The binder covers a largely helical surface of a putative addiction module antidote protein from Lysobacter pythonis, where hydrophobic side chains lie among charged ones. The binder is a nanobody, numbered sequentially rather than by an antibody scheme. All structures and effects are computed, not measured, with each effect coming from a comparison of modelled interfaces.

Target: MAGAFETDDSGFITRAKDLTQSGQAIADFMAGVFETNDSGFITRALGVVTRAKGMTRIAHETGLSQEQLCSSFNEDGNPTLRTMRVVMKALGIELTAKTAATH

Starting nanobody: QVQLQESGGGLVQAGGSLRLSCAVSGITVNTAMMYWYRQAPGKQRELVAIIYPRGSTNYADSAKGRFTISRDNTKNTVYLQMDNLKPEDTAVYYCNALRRSRDYWGQGTQVTVSS

Here is the predicted structure of the unmutated complex.
């Protein structure tokens, strides 16, 4: 089980419960994801958060279809900056910048 | 093939200390969000601590001030230092890595705190 246990949706479901409890929880999670500097992880994580907040609600608030949200926010997605901004705003989070770590 | 292997659990008296280790292969720990979770008998698995890729940390309220998550990037290992242990800390402790779209779990290590 250890090492050979690949993720299933149960791990994301556990985190989704935490994410729905506050906007700060969403911000903390996404900040950690951004620190990986992995675009596929970032787009997938936004998809996870979007589903946790409610796909129909986020689609309505952003003016995007659920199809657009799904195609943009998966491991292979390449959303525009505008798309990321409107989705992040609907999730209650903002873009920011930090200096890169030296090590 | 990512592997997480916990060690360091055992039996300890209340007030004592333990250090758990999570040896990781297949991914680099500073590219992942690394977690410790625990699950006591009959209870839901609960978050204990997080170490983020850049090294910042966060803790559950029950762990603050007593537990410290850390890592050694050269050994690709994450640690949980547990001090001032209480019987309520008795649980199986799990190491967990979230990287890309994958969750990886260790098998867990039992920690038992006697009064």
């Amino acid at each position: 089980m250890a090492g050979a246990f690949e993720t299933d949706d149960s791990g994301f479901i556990t985190r989704a419960k935490d994410l729905t409890q506050s906007g700060q929880a969403i911000a903390d999670f996404m900040a950690g994801v951004f620190e990986t500097n992995d675009s596929g992880f970032i787009t997938r994580a936004l998809g996870v958060v979007t589903r946790a907040k409610g796909m129909t609600r986020i689609a309505h608030e952003t003016g995007l279809s659920q199809e657009q949200l799904c195609s943009s926010f998966n491991e292979d997605g390449n959303p525009t900056l505008r798309t990321m901004r409107v989705v992040m705003k609907a999730l209650g989070i903002e873009l920011t910048a930090k200096t890169a770590a030296t090590h | 093939q990512v592997q997480l292997q916990e060690s360091g659990g055992g039996l300890v008296q209340a007030g004592g200390s333990l250090r758990l280790s999570c040896a990781v292969s297949g991914i680099t720990v500073n590219t992942a969000m690394m977690y410790w979770y625990r699950q006591a008998p009959g209870k839901q698995r609960e978050l204990v601590a997080i170490i983020y890729p850049r090294g910042s940390t966060n803790y559950a309220d029950s762990a603050k001030g007593r537990f410290t998550i850390s890592r050694d990037n050269t050994k690709n290992t994450v640690y949980l230092q547990m001090d001032n242990l209480k019987p309520e800390d008795t649980a199986v402790y799990y190491c967990n890595a979230l990287r890309r779209s994958r969750d990886y779990w260790g098998q867990g290590t039992q920690v038992t705190v006697s009064s």

Initially, the nanobody's Y35, N96 and D103 make polar contacts with target R15, and its L98 rests against target F12, R15, F29 and F41. CDR2 lies over target G32 and E35. Each design is compared with the parent, the best sequence so far.

## Design 1

Y52M in CDR2 with L98F in CDR3 has a negative predicted effect. In the parent, Y52 covers target G32 and L98 sits among the target's phenylalanines. The variant has no reliable pose, so the cause is unclear, and the pair is dropped.

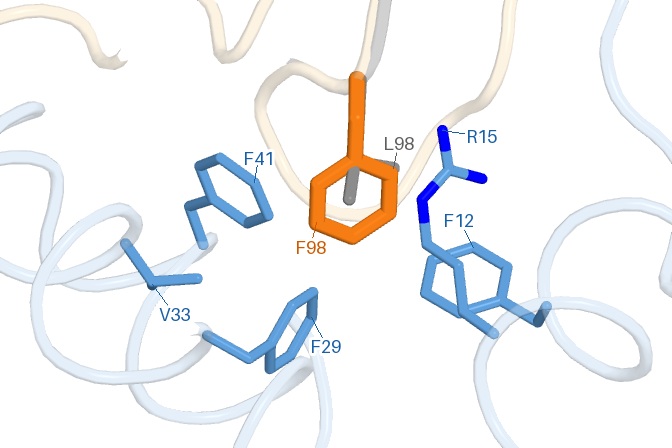
L98F overlaid on the parent's pose near target F12, R15, F29 and F41, with the old side chain gray, the new one orange and target residues blue. The close-ups each come from a single predicted structure, whose polar contacts are dashed; the text follows the consensus of the predictions, so the two can differ.

## Design 2

S101D and D103Y, both in CDR3, are disfavored by the calculation. S101 hydrogen-bonds to target E75, which aspartate might repel, while tyrosine cannot keep D103's salt bridge to target R15. Either could matter, but the new binding mode is uncertain.

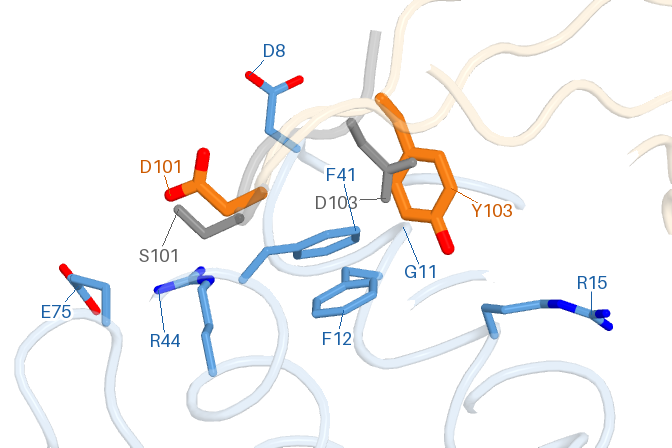
D103Y and S101D with target F12, R15, R44 and E75.

## Design 3

With N58Y in CDR2 and N96Y, R99V and R102Y in CDR3, predicted binding is reduced. Of the old residues, only N96 makes a substantial contact, a hydrogen bond to target R15. Losing it is a plausible cause, though no dependable pose confirms this.

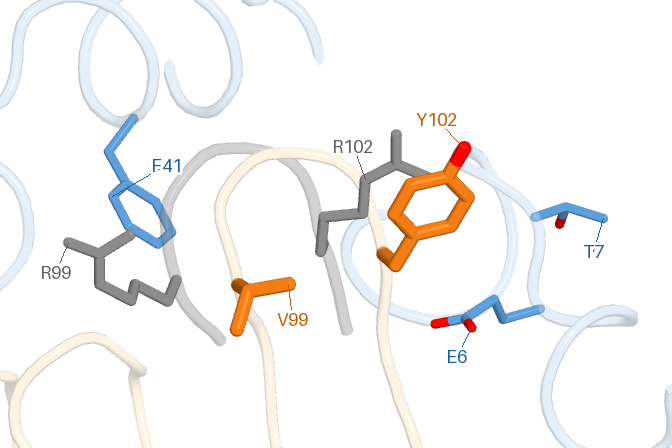
R102Y and R99V with target E6, T7 and F41.

## Design 4

N58I, L98F, R99A and R100P together have a large positive predicted effect. The nanobody shifts, and F98 lies against target F29, V33, F41, R44, A45 and V48, a mostly hydrophobic pocket well suited to an aromatic ring. P100 gives up the arginine's salt bridge to target D38 but rests on F41, and the backbones of A99 and P100 hydrogen-bond to target R44. I58 leans on target D28, which N58 only grazed.

Framework Y37 and R45 also gain contacts with target D18 and T14, respectively. No single replacement can take the credit, and all four enter the new parent.

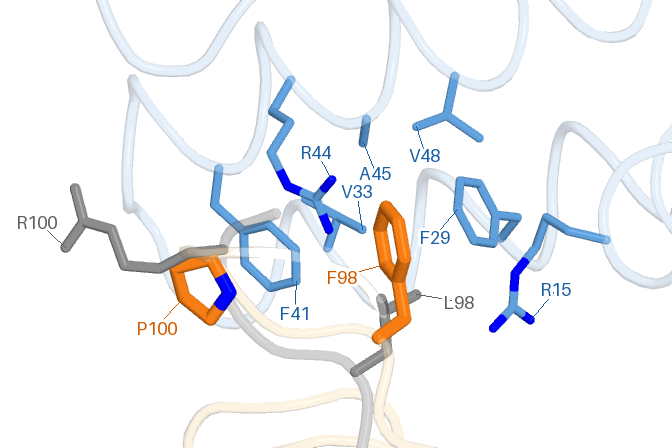
L98F and R100P with target F29, V33, F41, R44, A45 and V48.

## Design 5

M33V in CDR1 plus A99M sharply reduces predicted binding. The parent's M33 reaches target F29 and G32, perhaps too far for valine, and methionine adds bulk where the A99 backbone meets target R44. The model cannot place this variant with confidence.

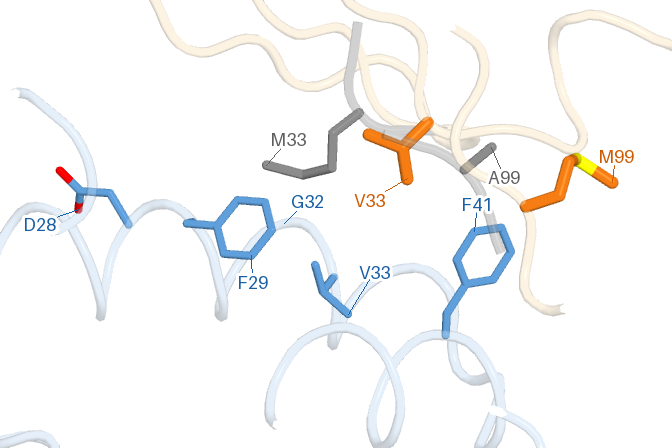
M33V and A99M with target F29, G32, V33 and F41.

## Design 6

The calculation strongly disfavors D103N with Y104Q in CDR3. Y104 has no lasting target contact, whereas D103 pairs with target R15. Asparagine keeps the size but loses the charge, which suggests that the salt bridge matters. The pose is unresolved, however, and Y104Q may contribute.

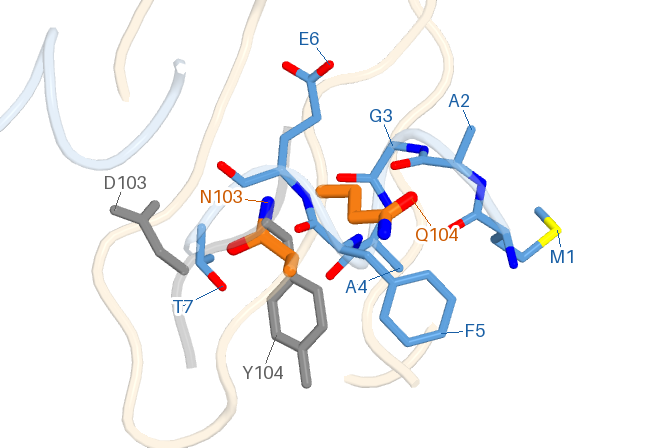
D103N and Y104Q overlaid on the parent's pose, with target M1 through T7.

## Design 7

For P53I in CDR2 with F98L, the predicted effect is strongly negative. Of the pocket that F98 fills, leucine touches only target F29. I53 trades proline's contact with target T36 for V33 and F41, and in the shifted pose the nanobody's Y35 and Y37 lose their hydrogen bonds to target R15. The smaller side chain at 98 may anchor the loop less well.

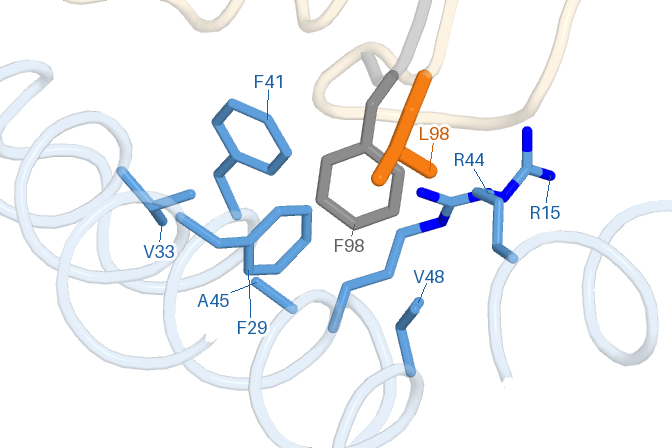
F98L with target F29, V33, F41, R44, A45 and V48.

## Design 8

N96Y and A99L leave predicted binding greatly reduced. L99 keeps the backbone bond to target R44, but Y96 lies against target F12 instead of bonding to R15. The nanobody moves, and its Y35 loses R15 too. Tyrosine may be too large for this polar cluster.

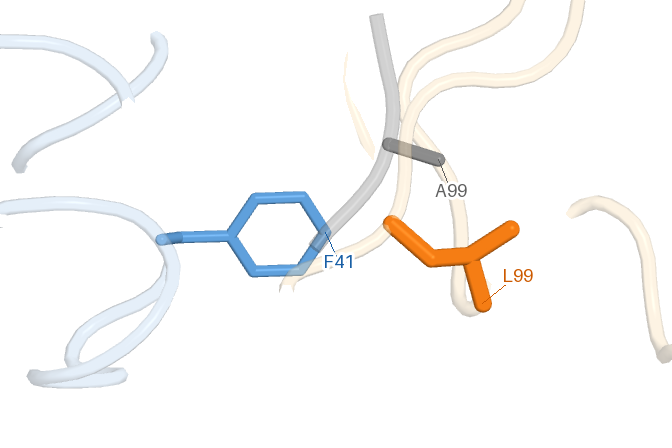
A99L with target F41.

## Design 9

Y35F in CDR1 with N96A is heavily disfavored by the calculation. Both replacements remove a group that hydrogen-bonds to target R15. F35 settles on target F12, A96 has no steady partner, and the nanobody's Y37 also loses R15 as the pose changes. The new hydrophobic contacts apparently cannot make up for these bonds.

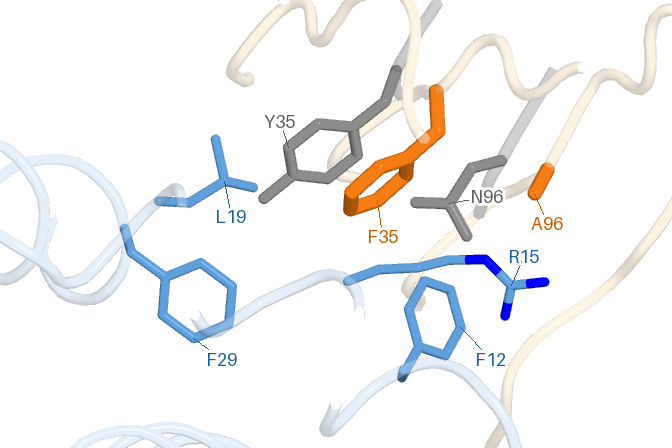
Y35F and N96A with target F12, R15, L19 and F29.

## Design 10

P53R and R54D in CDR2 have a large negative predicted effect. P53 fits against target G32 and T36, and R54 lies along target E35, bonding with it. A bulky arginine at 53 and an acid beside that glutamate both seem poor matches, although no trustworthy pose emerges.

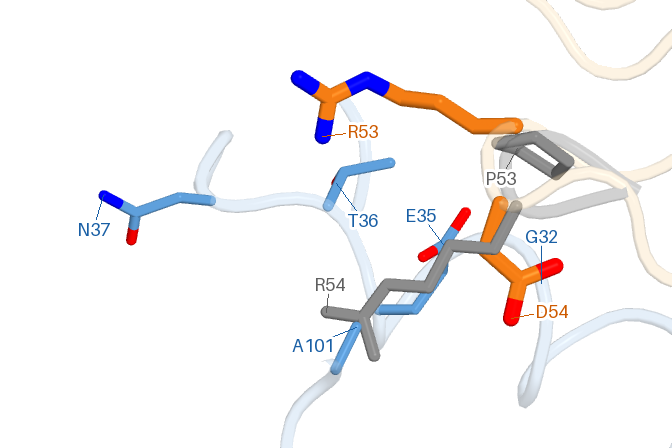
P53R and R54D with target G32, E35 and T36.

## Design 11

Predicted binding is much reduced by N96W and P100L. Tryptophan replaces a small partner of target R15, and leucine removes the proline ring resting on target F41. Crowding or a looser CDR3 could be responsible, but the model settles on no clear arrangement.

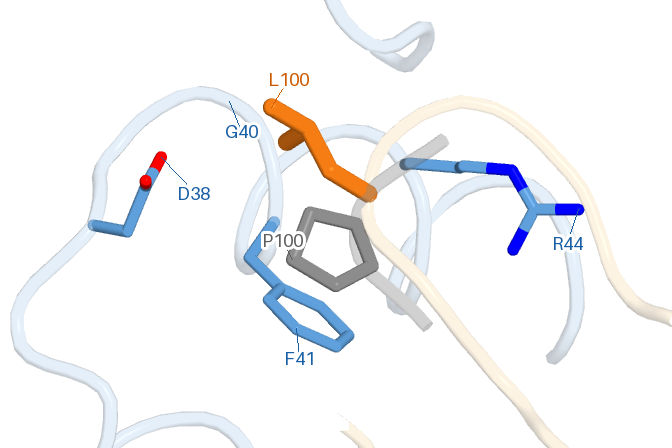
P100L with target D38, F41 and R44.

## Design 12

T31H in CDR1 with D103F is strongly disfavored by the calculation. T31 only brushes target T36 and F41, while phenylalanine at 103 removes the charge facing target R15. The pose is uncertain, but the result echoes the other designs lacking this aspartate.

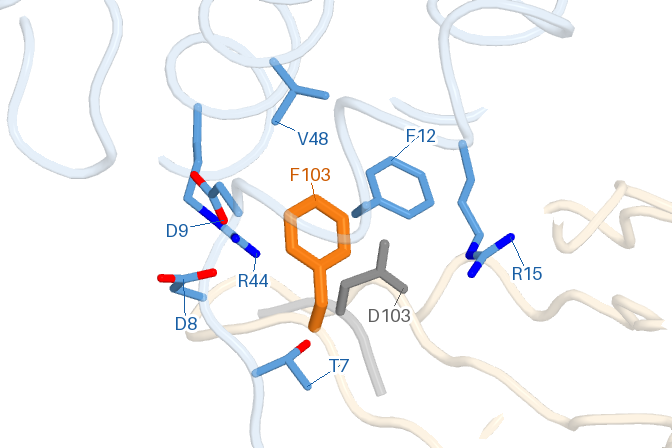
D103F with target F12, R15 and R44.

## Design 13

The predicted effect of Y35K and R54H is strongly negative. H54 still touches and hydrogen-bonds to target E35, but K35 finds no stable contact, and the nanobody's Y37 loses target R15 as the pose shifts. Lysine's positive charge plausibly suits that arginine less well than tyrosine's ring and hydroxyl.

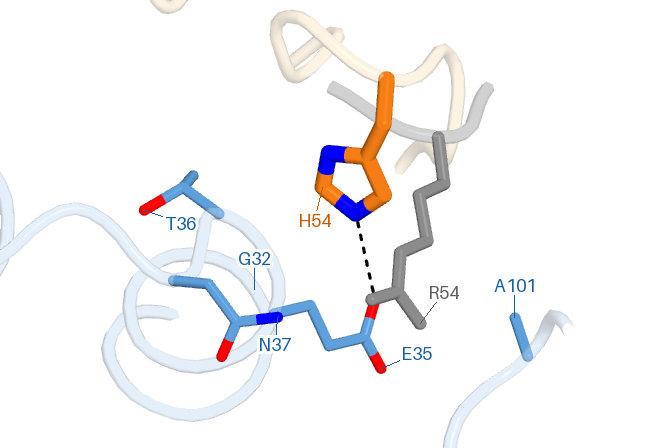
R54H with target G32, E35 and T36.

## Design 14

Combining Y35W, Y52L, R54E and S56G greatly reduces predicted binding. The tyrosines' hydrogen bonds to target R15 and the D28 backbone are at stake, and R54E puts like charges together at target E35, which S56 hardly reaches. Without a credible pose, these effects cannot be separated.

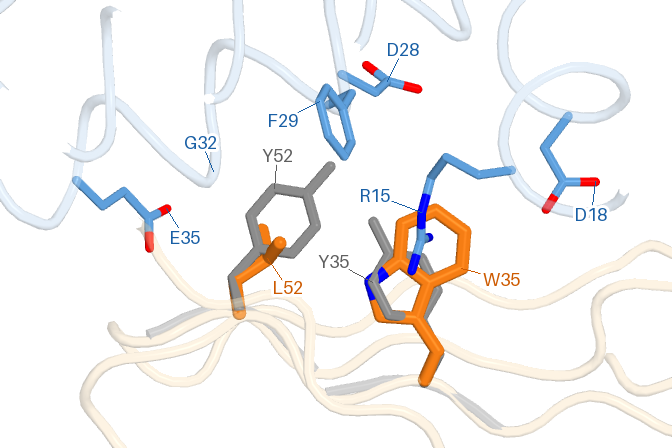
Y52L and Y35W overlaid on the parent's pose, with target R15, D28, G32 and E35.

## Design 15

Y35Q, R54H, F98V and A99Q are heavily disfavored by the calculation. H54 keeps target E35 and Q99 keeps the backbone bond to target R44. In the altered pose, though, Q35 loses target R15 and V98 leaves the pocket for target F12. Weakening both sites probably outweighs what is retained.

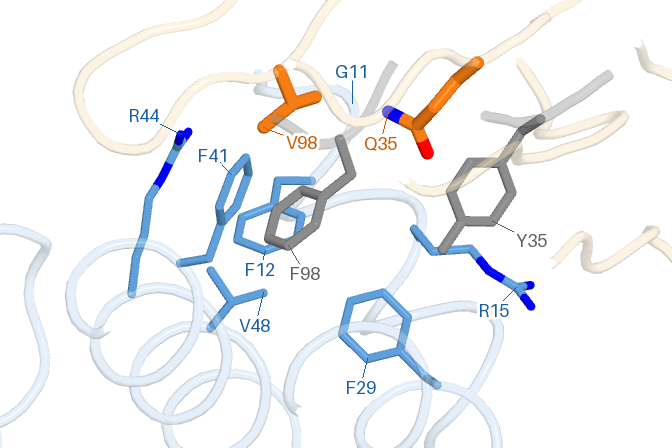
F98V and Y35Q with target F12, R15, F29 and F41.

## Design 16

With T28P in CDR1 and Y52M, predicted binding is improved. M52 gives up tyrosine's hydrogen bond to the target D28 backbone and lies against D28 and G32, where a flexible chain may fit well. Framework Q44 gains a hydrogen bond to target K17. Neither threonine nor proline at 28 holds a target contact, so any contribution there is likely indirect.

Both replacements join the parent. Y52M and L98F were disfavored as a pair in design 1, so their value appears to depend on the surrounding sequence.

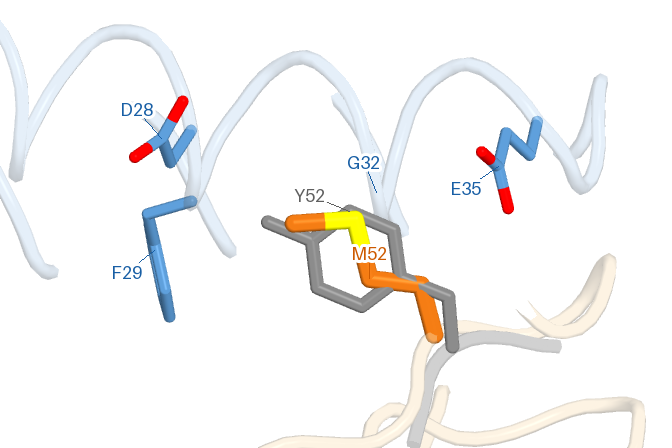
Y52M with target D28, F29, G32 and E35.

## Design 17

F98W with A99M has a large negative predicted effect. F98 already fits closely among target F29, V33, F41 and their neighbors, so tryptophan may overfill the pocket. No firm pose is found, and A99M, also present in design 5, could be responsible instead.

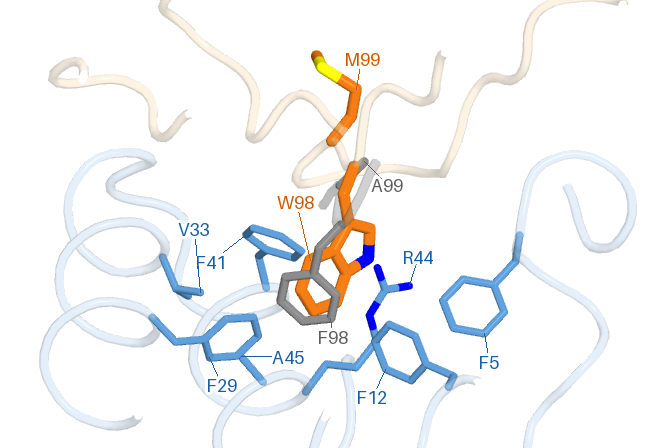
F98W and A99M with target F29, V33, F41, R44 and A45.

## Design 18

S101K and R102D in CDR3 are favored by the calculation. K101, like the serine, only skims target R44. D102 makes a backbone hydrogen bond to R44, which R102 scarcely touched. Removing a positive charge near that arginine may let the loop approach, though the replacements are not tested separately. Both are kept.

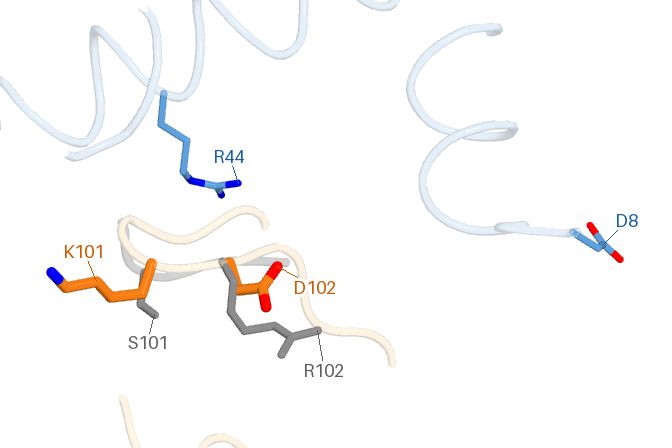
R102D and S101K with target D8 and R44.

## The resulting nanobody

Design 18 is the best overall, with a confidently modelled interface and predicted binding far better than at the start. It carries T28P, Y52M, N58I, L98F, R99A, R100P, S101K and R102D.

Final nanobody: QVQLQESGGGLVQAGGSLRLSCAVSGIPVNTAMMYWYRQAPGKQRELVAIIMPRGSTIYADSAKGRFTISRDNTKNTVYLQMDNLKPEDTAVYYCNAFAPKDDYWGQGTQVTVSS

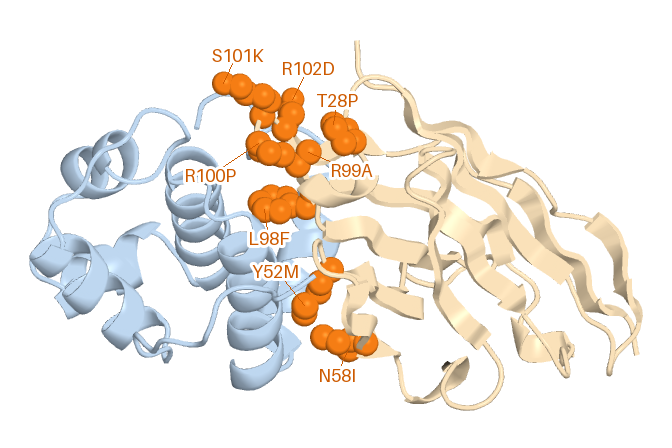
The final complex, with the target pale blue, the nanobody pale orange and side chains that differ from the start as orange spheres.

## What the predictions favor

The predictions favor phenylalanine at nanobody position 98, in the pocket formed by target F29, V33, F41, R44, A45 and V48. Beside it, a small A99, a rigid P100 and an acidic D102 present backbone to target R44.

Around target R15, they favor tyrosines at nanobody 35 and 37, a small polar N96 and a negative D103. The nanobody's M33, M52, P53 and I58 lay nonpolar side chains along the target stretch from D28 to T36, with R54 against target E35. Framework residues extend the interface to target T14, K17 and D18.

The changes to avoid are smaller or larger residues at 98, bulk at 96 or 99, an acid at 54, and loss of Y35 or the charge at 103. Every design contains several replacements, so these preferences are inferred from combinations and remain predictions.